Substitutions in a minibinder designed against a bacterial anion transporter

The target was a bacterial sodium-independent anion transporter, possibly just one domain of it.

Target sequence: MRPTHPPVYALGRKAGTTAFRNLDEHPDDETFPGLLILRTEGFMNFASAPRTAERMSELIKETEPQVVILECSAIPDIEYTALKRLDGMEKKLAQAGIQFWLVGLNPAPLHTIQRSALGKRLGEERMFFNLNLAVKAFLEIRS

Starting binder, 81 residues: SKQIKKDVKFLRKAFKKAEKTAKKNGKPKVAEAAKEIAKKVIKEVKNGKNKDKTLQKYAMKYVGQGDPDAVEAVAAVIDQL

Modelled complex:
């Protein structure tokens, strides 16, 4: 299957664990006020990036978060055009006072991001190894 | 530096546990990585660096290097936070 519109969905944390899961399927999982955790699956390329960005914007508008995390462990690669869209989205979020964090980048997309203007703006403080470290960092900011 | 002493104690125990678990599971390269990474992380935390940020720095470094044994070793410690 080669979908042109990979799913974008919000994640919650299964209580008592370190597992993050689709909130639509597990509506009682833990959420963190002010934090929106989004996951998309599949390649970030010319065909998929516009719909992915549009869907993320809808979820952000609905929830009005302080921080948006894009969980990236299911993204094997990010093409240049998708990178440009992420770059533009981060700038719009920053203008609205919303932080954008990346979590769980695989080696190839991590390399791509680190060399980009987006990666330089995010820095080490907004790119996290996994969601548990990112959520811990978010909660420390709120405290 | 009471917090530094607590963090160093935690890190020593967590990296030793990761090493022992890796040996038990037949993963000698992961066990060796746990030993070597422990030295680097503990040194920085003794010098005042934040425990969580230091662990994340090394984890991200090893992801970027494409070193899955090192990633597994440091991930096992992060999972104990």

Every structure and binding effect described here was predicted by computation, and none was measured.

The first step was M60Y/A75Y, and under this pair, predicted binding was worse than for the starting design. The binder's M60, in helix 3, had rested against target L110, M127, F128 and F129. Tyrosine kept L110 and M127 and reached Q114 and E124, but left both phenylalanines. In helix 4, binder Y75 kept the alanine's contact with target F129, touched P107 and hydrogen bonded to the L105 backbone. The pose shifted, suggesting that the added bulk did not fit the original arrangement, though neither substitution can be blamed alone. The starting design remained the incumbent, meaning the best so far.

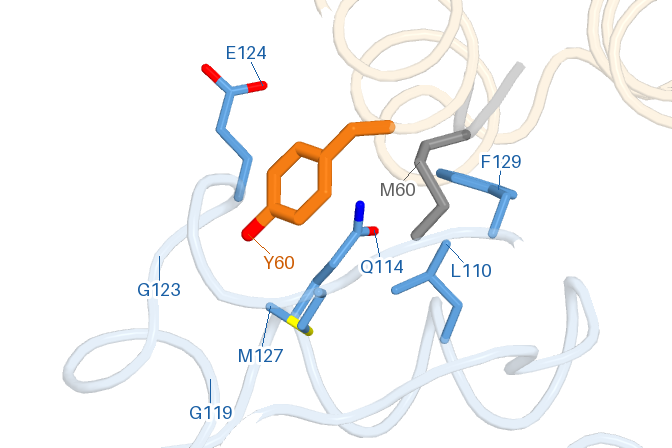
M60Y, with the old side chain in gray, the new one in orange and target residues, including L110, Q114, E124, M127 and F129, in blue. Only one of the repeated predictions is pictured each time, with dashes for its possible hydrogen bonds; the description keeps to bonds found in a majority of the models.

What V63D did to predicted binding was reduce it. The binder's V63, in helix 3, had sat against a nonpolar patch formed by target P107, L110 and F129. Aspartate kept only P107, and binder A75 also lost touch with F129. A carboxylate is costly to strip of water, and this patch probably offered little in return.

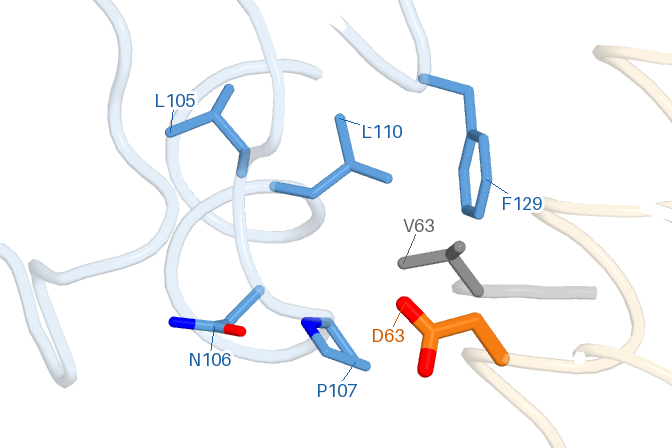
V63D with target P107, L110 and F129.

For E32K, the affinity prediction showed no real departure from the incumbent. Position 32 lies in the binder's helix 2, and neither glutamate nor lysine made a lasting contact with the target, which probably explains why reversing the charge mattered so little. E32 was retained.

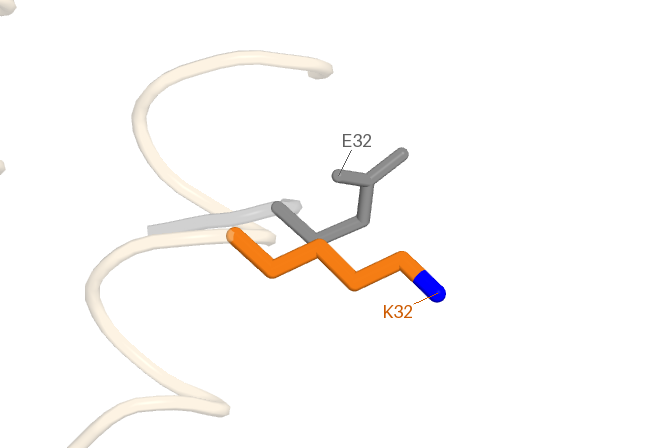
E32K, with no target residue near enough to be drawn.

Given Q56M/A75Q, the model expected diminished binding. The binder's Q56, in helix 3, had lain against target F128 and L133 while hydrogen bonding to the backbone of F129. Methionine touched all three residues but could not make that bond. Binder Q75 contacted F129, as the alanine had. The missing hydrogen bond is a plausible cause, although the substitutions were not separated, and both were dropped.

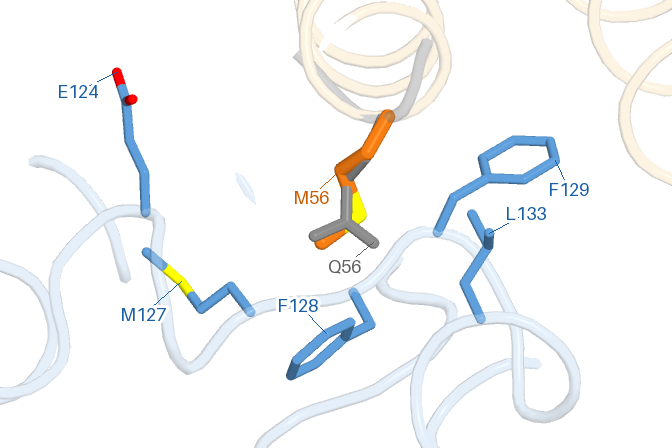
Q56M with target M127, F128, F129 and L133.

With Q56F, the computed verdict was strongly unfavorable. The model could no longer place the binder reliably, so there were no new contacts to compare with those of the glutamine. A rigid ring with no hydrogen bonding group may be a poor substitute for an amide directed at the target's backbone.

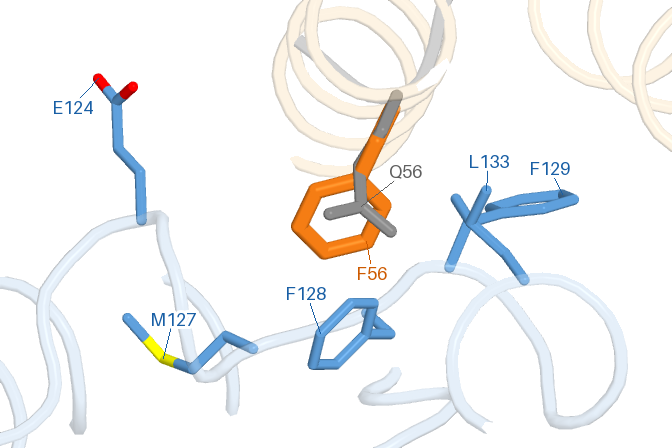
Q56F with target M127, F128, F129 and L133.

With L81F in place, the binder was predicted to hold the target less well. L81, in a loop at the binder's C terminus, had only grazed target L133 and K136. Phenylalanine made fuller contact with both, and binder Q56 gained a hydrogen bond to the target's M127 backbone. These gains do not explain the decline, and the leucine stayed.

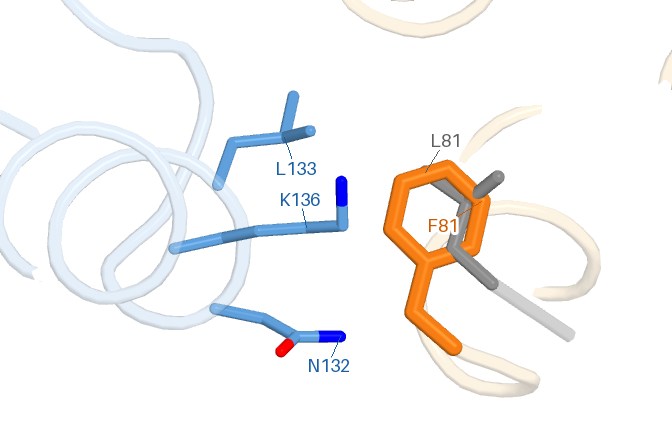
L81F with target N132, L133 and K136.

Under Q56V, modelled binding was far worse. As with phenylalanine, no trustworthy pose emerged. Valine is much smaller, so excess bulk could not account for both results. Neither side chain can replace the glutamine's hydrogen bond to the target backbone, and valine's branching close to the main chain also makes it less comfortable in a helix.

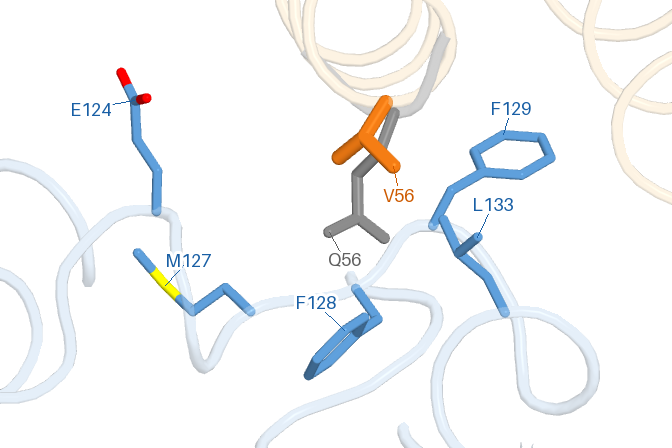
Q56V with target M127, F128, F129 and L133.

The predicted effect of I78T was to improve binding. The binder's I78, in helix 4, had made nonpolar contacts with target F129 and L133. Threonine gave up F129, kept L133 and hydrogen bonded to N130, while its backbone bonded to N132. Elsewhere, binder Q56 added a bond to the target's M127 backbone and binder L81 settled against L133. Threonine carries both a methyl and a hydroxyl, which seems to suit a spot where leucine and asparagine meet. This variant became the incumbent.

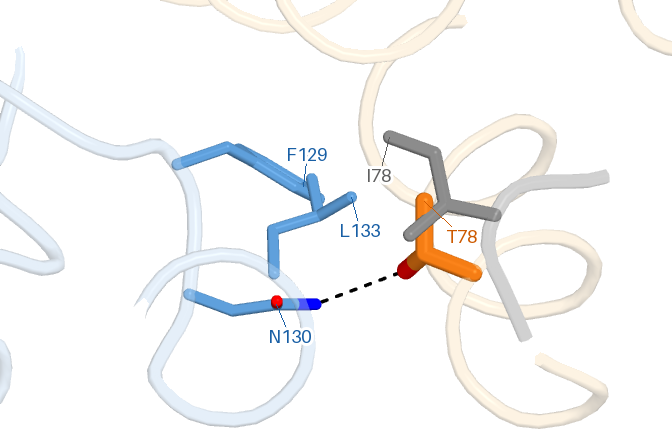
I78T with target F129, N130 and L133.

For A59G, the affinity prediction was an improvement over the incumbent. The methyl of binder A59, in helix 3, had pressed against target F129, whereas glycine scarcely reached it. Binder V74 now met that ring, and binder L81 slipped away from target L133. Glycine usually costs helix stability, but removing the methyl may have let F129 nestle better between helices 3 and 4. A59G was carried forward with I78T.

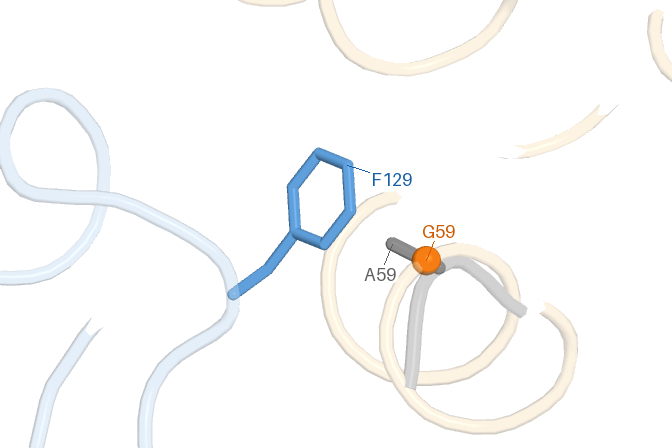
A59G with target F129.

Given Q56N/A75Q, the model expected improved binding. The binder's shorter N56 preserved the glutamine's hydrogen bonds to the backbone of target M127 and F129, stayed against F128 and regained contact with L133. Binder Q75 kept the alanine's contact with F129 and added a hydrogen bond to N130, while binder M60 lost target L110. Both amides had polar partners, but the credit cannot be divided. A75Q had earlier been part of a losing pair, with a different companion and background. Both substitutions joined the incumbent.

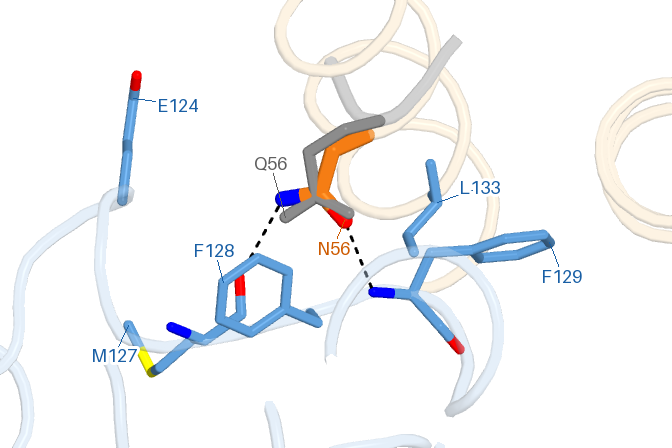
Q56N with target M127, F128, F129 and L133.

For D79Q, the computed verdict was neutral. Binder position 79, in helix 4, only brushed target T18 and N132 with either side chain, so its charge probably had little to act on. Binder Q75 lost its hydrogen bond to target N130 without an evident penalty, which cautions against giving that bond much weight. D79 was kept.

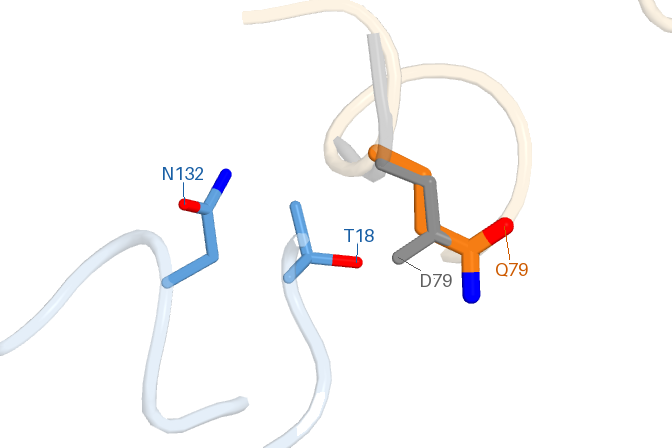
D79Q with target T18 and N132.

With V74T in place, the binder was predicted to hold the target about as well as before. The binder's V74, in helix 4, leaned on target F129, and the similarly shaped threonine did the same. This contact apparently tolerated a hydroxyl without profiting from it, and the incumbent stood.

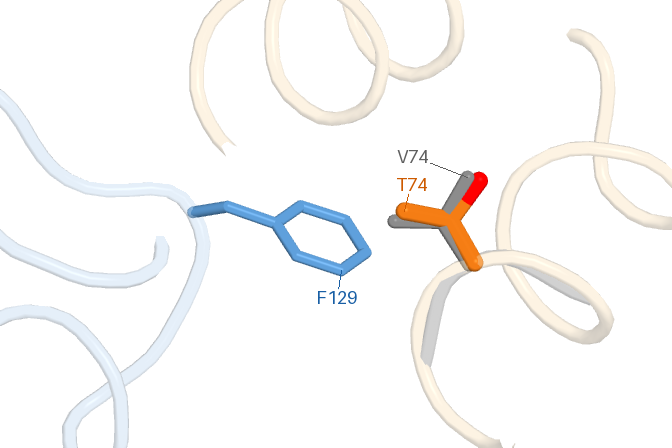
V74T with target F129.

Under N56L, predicted binding was worse. Leucine is close to asparagine in size and touched target F128, F129 and L133, but the hydrogen bonds to the M127 and F129 backbone disappeared. Binder V63, V71 and Q75 all came away from F129 too. New contacts elsewhere, including a hydrogen bond from binder D79 to target T18, did not compensate. The amide at 56 may help hold the target loop where the rest of the binder can reach it, and it was retained.

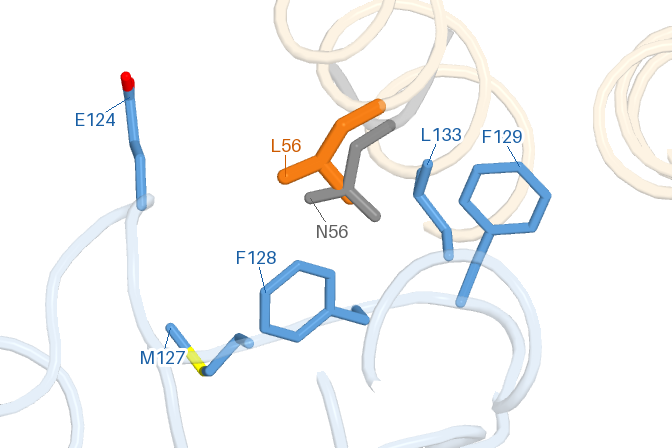
N56L with target M127, F128, F129 and L133.

What V71I did to modelled binding was essentially nothing. Both side chains, in the binder's helix 4, contacted target F129. Binder M60 recovered target L110 and binder L81 reached K136, with no clear benefit. There seemed to be room for an extra carbon but no need for it, so V71 stayed.

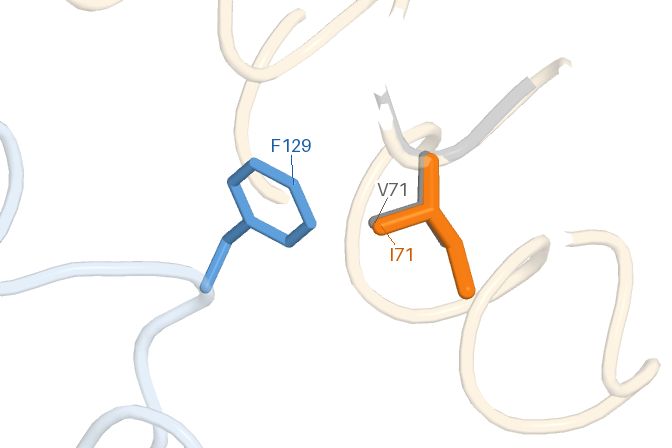
V71I with target F129.

For T78V, the affinity prediction was a decline from the incumbent. Valine has nearly the shape of threonine, with a methyl replacing the hydroxyl. It kept the contact with target L133 and the backbone hydrogen bond to N132, and even picked up F129, but lost the bond to N130. Since both isoleucine and valine fared worse than threonine here, the hydroxyl was the likely source of its advantage. T78 remained.

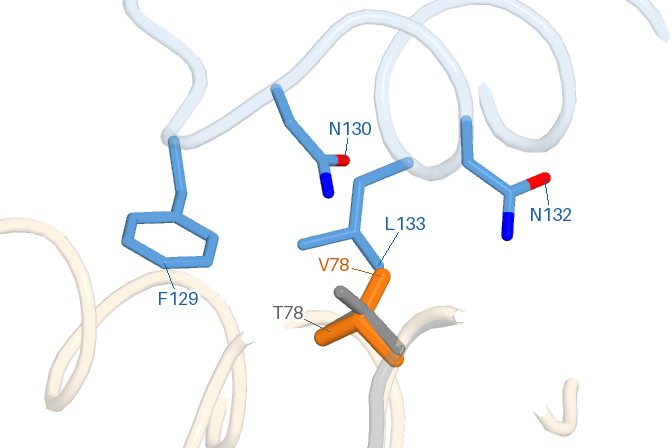
T78V with target F129, N130, N132 and L133.

Given L81I, the model expected largely unaltered binding. The binder's terminal leucine had touched target L133, and isoleucine touched K136 instead. Trading one peripheral contact for another seemed to matter little, and the substitution was not adopted.

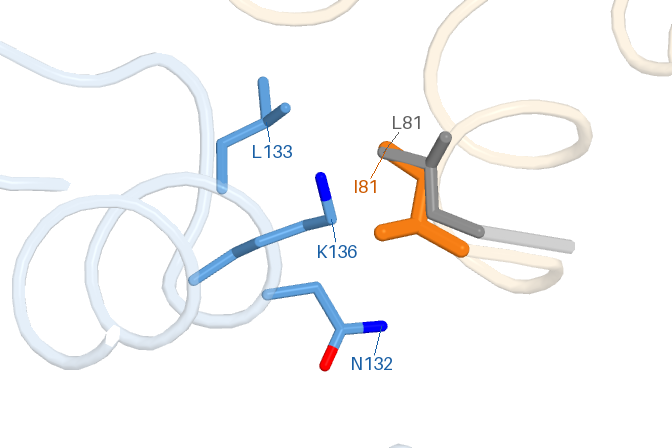
L81I with target N132, L133 and K136.

With N56V, the computed verdict was strongly unfavorable. Binder V56 still lay against target F128 and L133, but made no hydrogen bonds to the M127 and F129 backbone. As with leucine, binder V63, V71 and Q75 lost F129. Valine had now done badly here in two backgrounds. The missing amide probably explains part of that, while its shorter reach and poorer fit to a helix may explain why it fell further than leucine. N56 stayed.

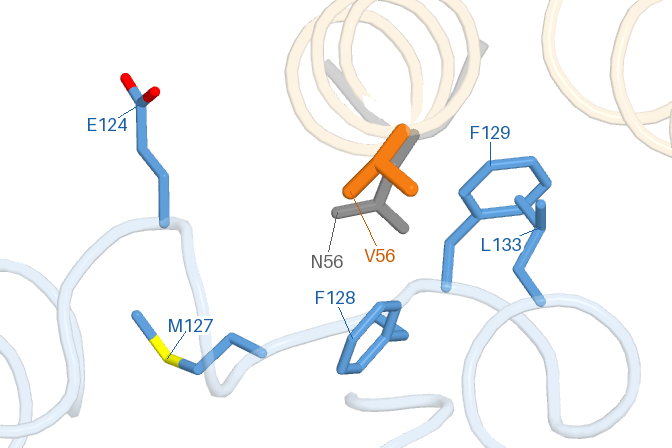
N56V with target M127, F128, F129 and L133.

With V74M in place, the binder's predicted grip on the target was about the same. The longer, more flexible methionine contacted target F129, just as valine and threonine had. Binder position 74 appeared undemanding about which of these it held, and the incumbent was unchanged.

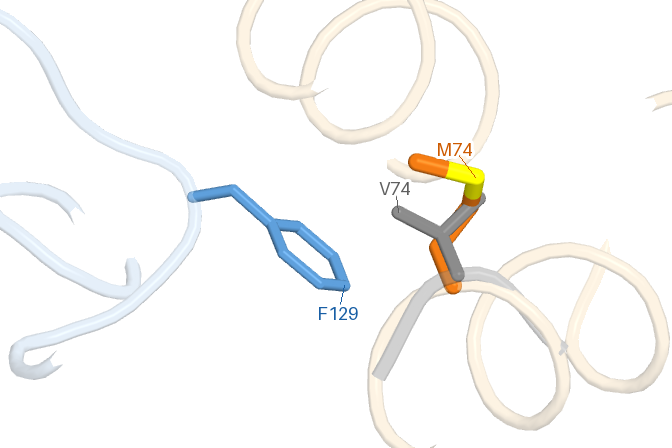
V74M with target F129.

The best design overall was Q56N/A59G/A75Q/I78T. Its modelled interface was confident, and its predicted binding was far better than that of the starting design.

Final binder: SKQIKKDVKFLRKAFKKAEKTAKKNGKPKVAEAAKEIAKKVIKEVKNGKNKDKTLNKYGMKYVGQGDPDAVEAVQAVTDQL

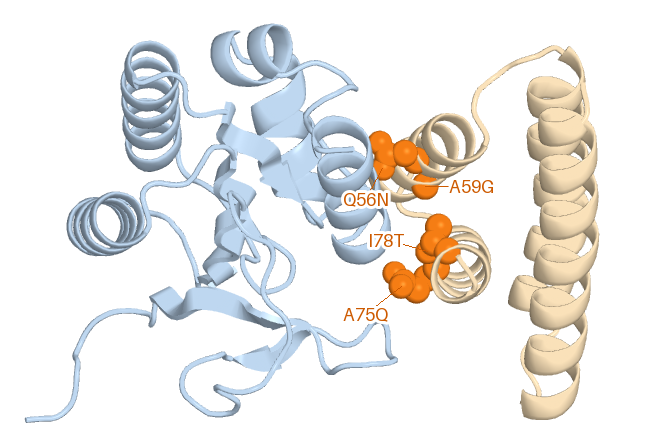
The final complex, with the target in pale blue, the binder in pale orange and side chains that differ from the start as orange spheres.

For this target, the predictions favored a binder built around the loop from M127 to N130, with F129 at the center. Binder M60, V63, V71, V74 and Q75 surrounded that residue, and glycine was preferred to alanine at 59. M60 also covered target M127 and F128, while V63 supplied a nonpolar side chain for P107 and L110. At the margins, binder D52 and K53 formed salt bridges with target K136 and E125, and the backbone of binder G64 bonded to H111, but those positions were never varied.

The clearest predicted preferences were polar. Binder position 56 called for an amide able to hydrogen bond to the backbone of target M127 and F129, and position 78 for threonine, which could bond to N130 while touching L133. Asparagine at 56 and glutamine at 75 were favored together, with their separate contributions unknown. The substitutions tried at 32, 71, 74 and 79 made little difference.

The predictions argued against hydrophobic replacements at binder positions 56 and 78, aspartate at 63, paired tyrosines at 60 and 75, and phenylalanine at 81. Added nonpolar contact did not make up for losing the hydrogen bonds from 56 or 78 to the target's loop.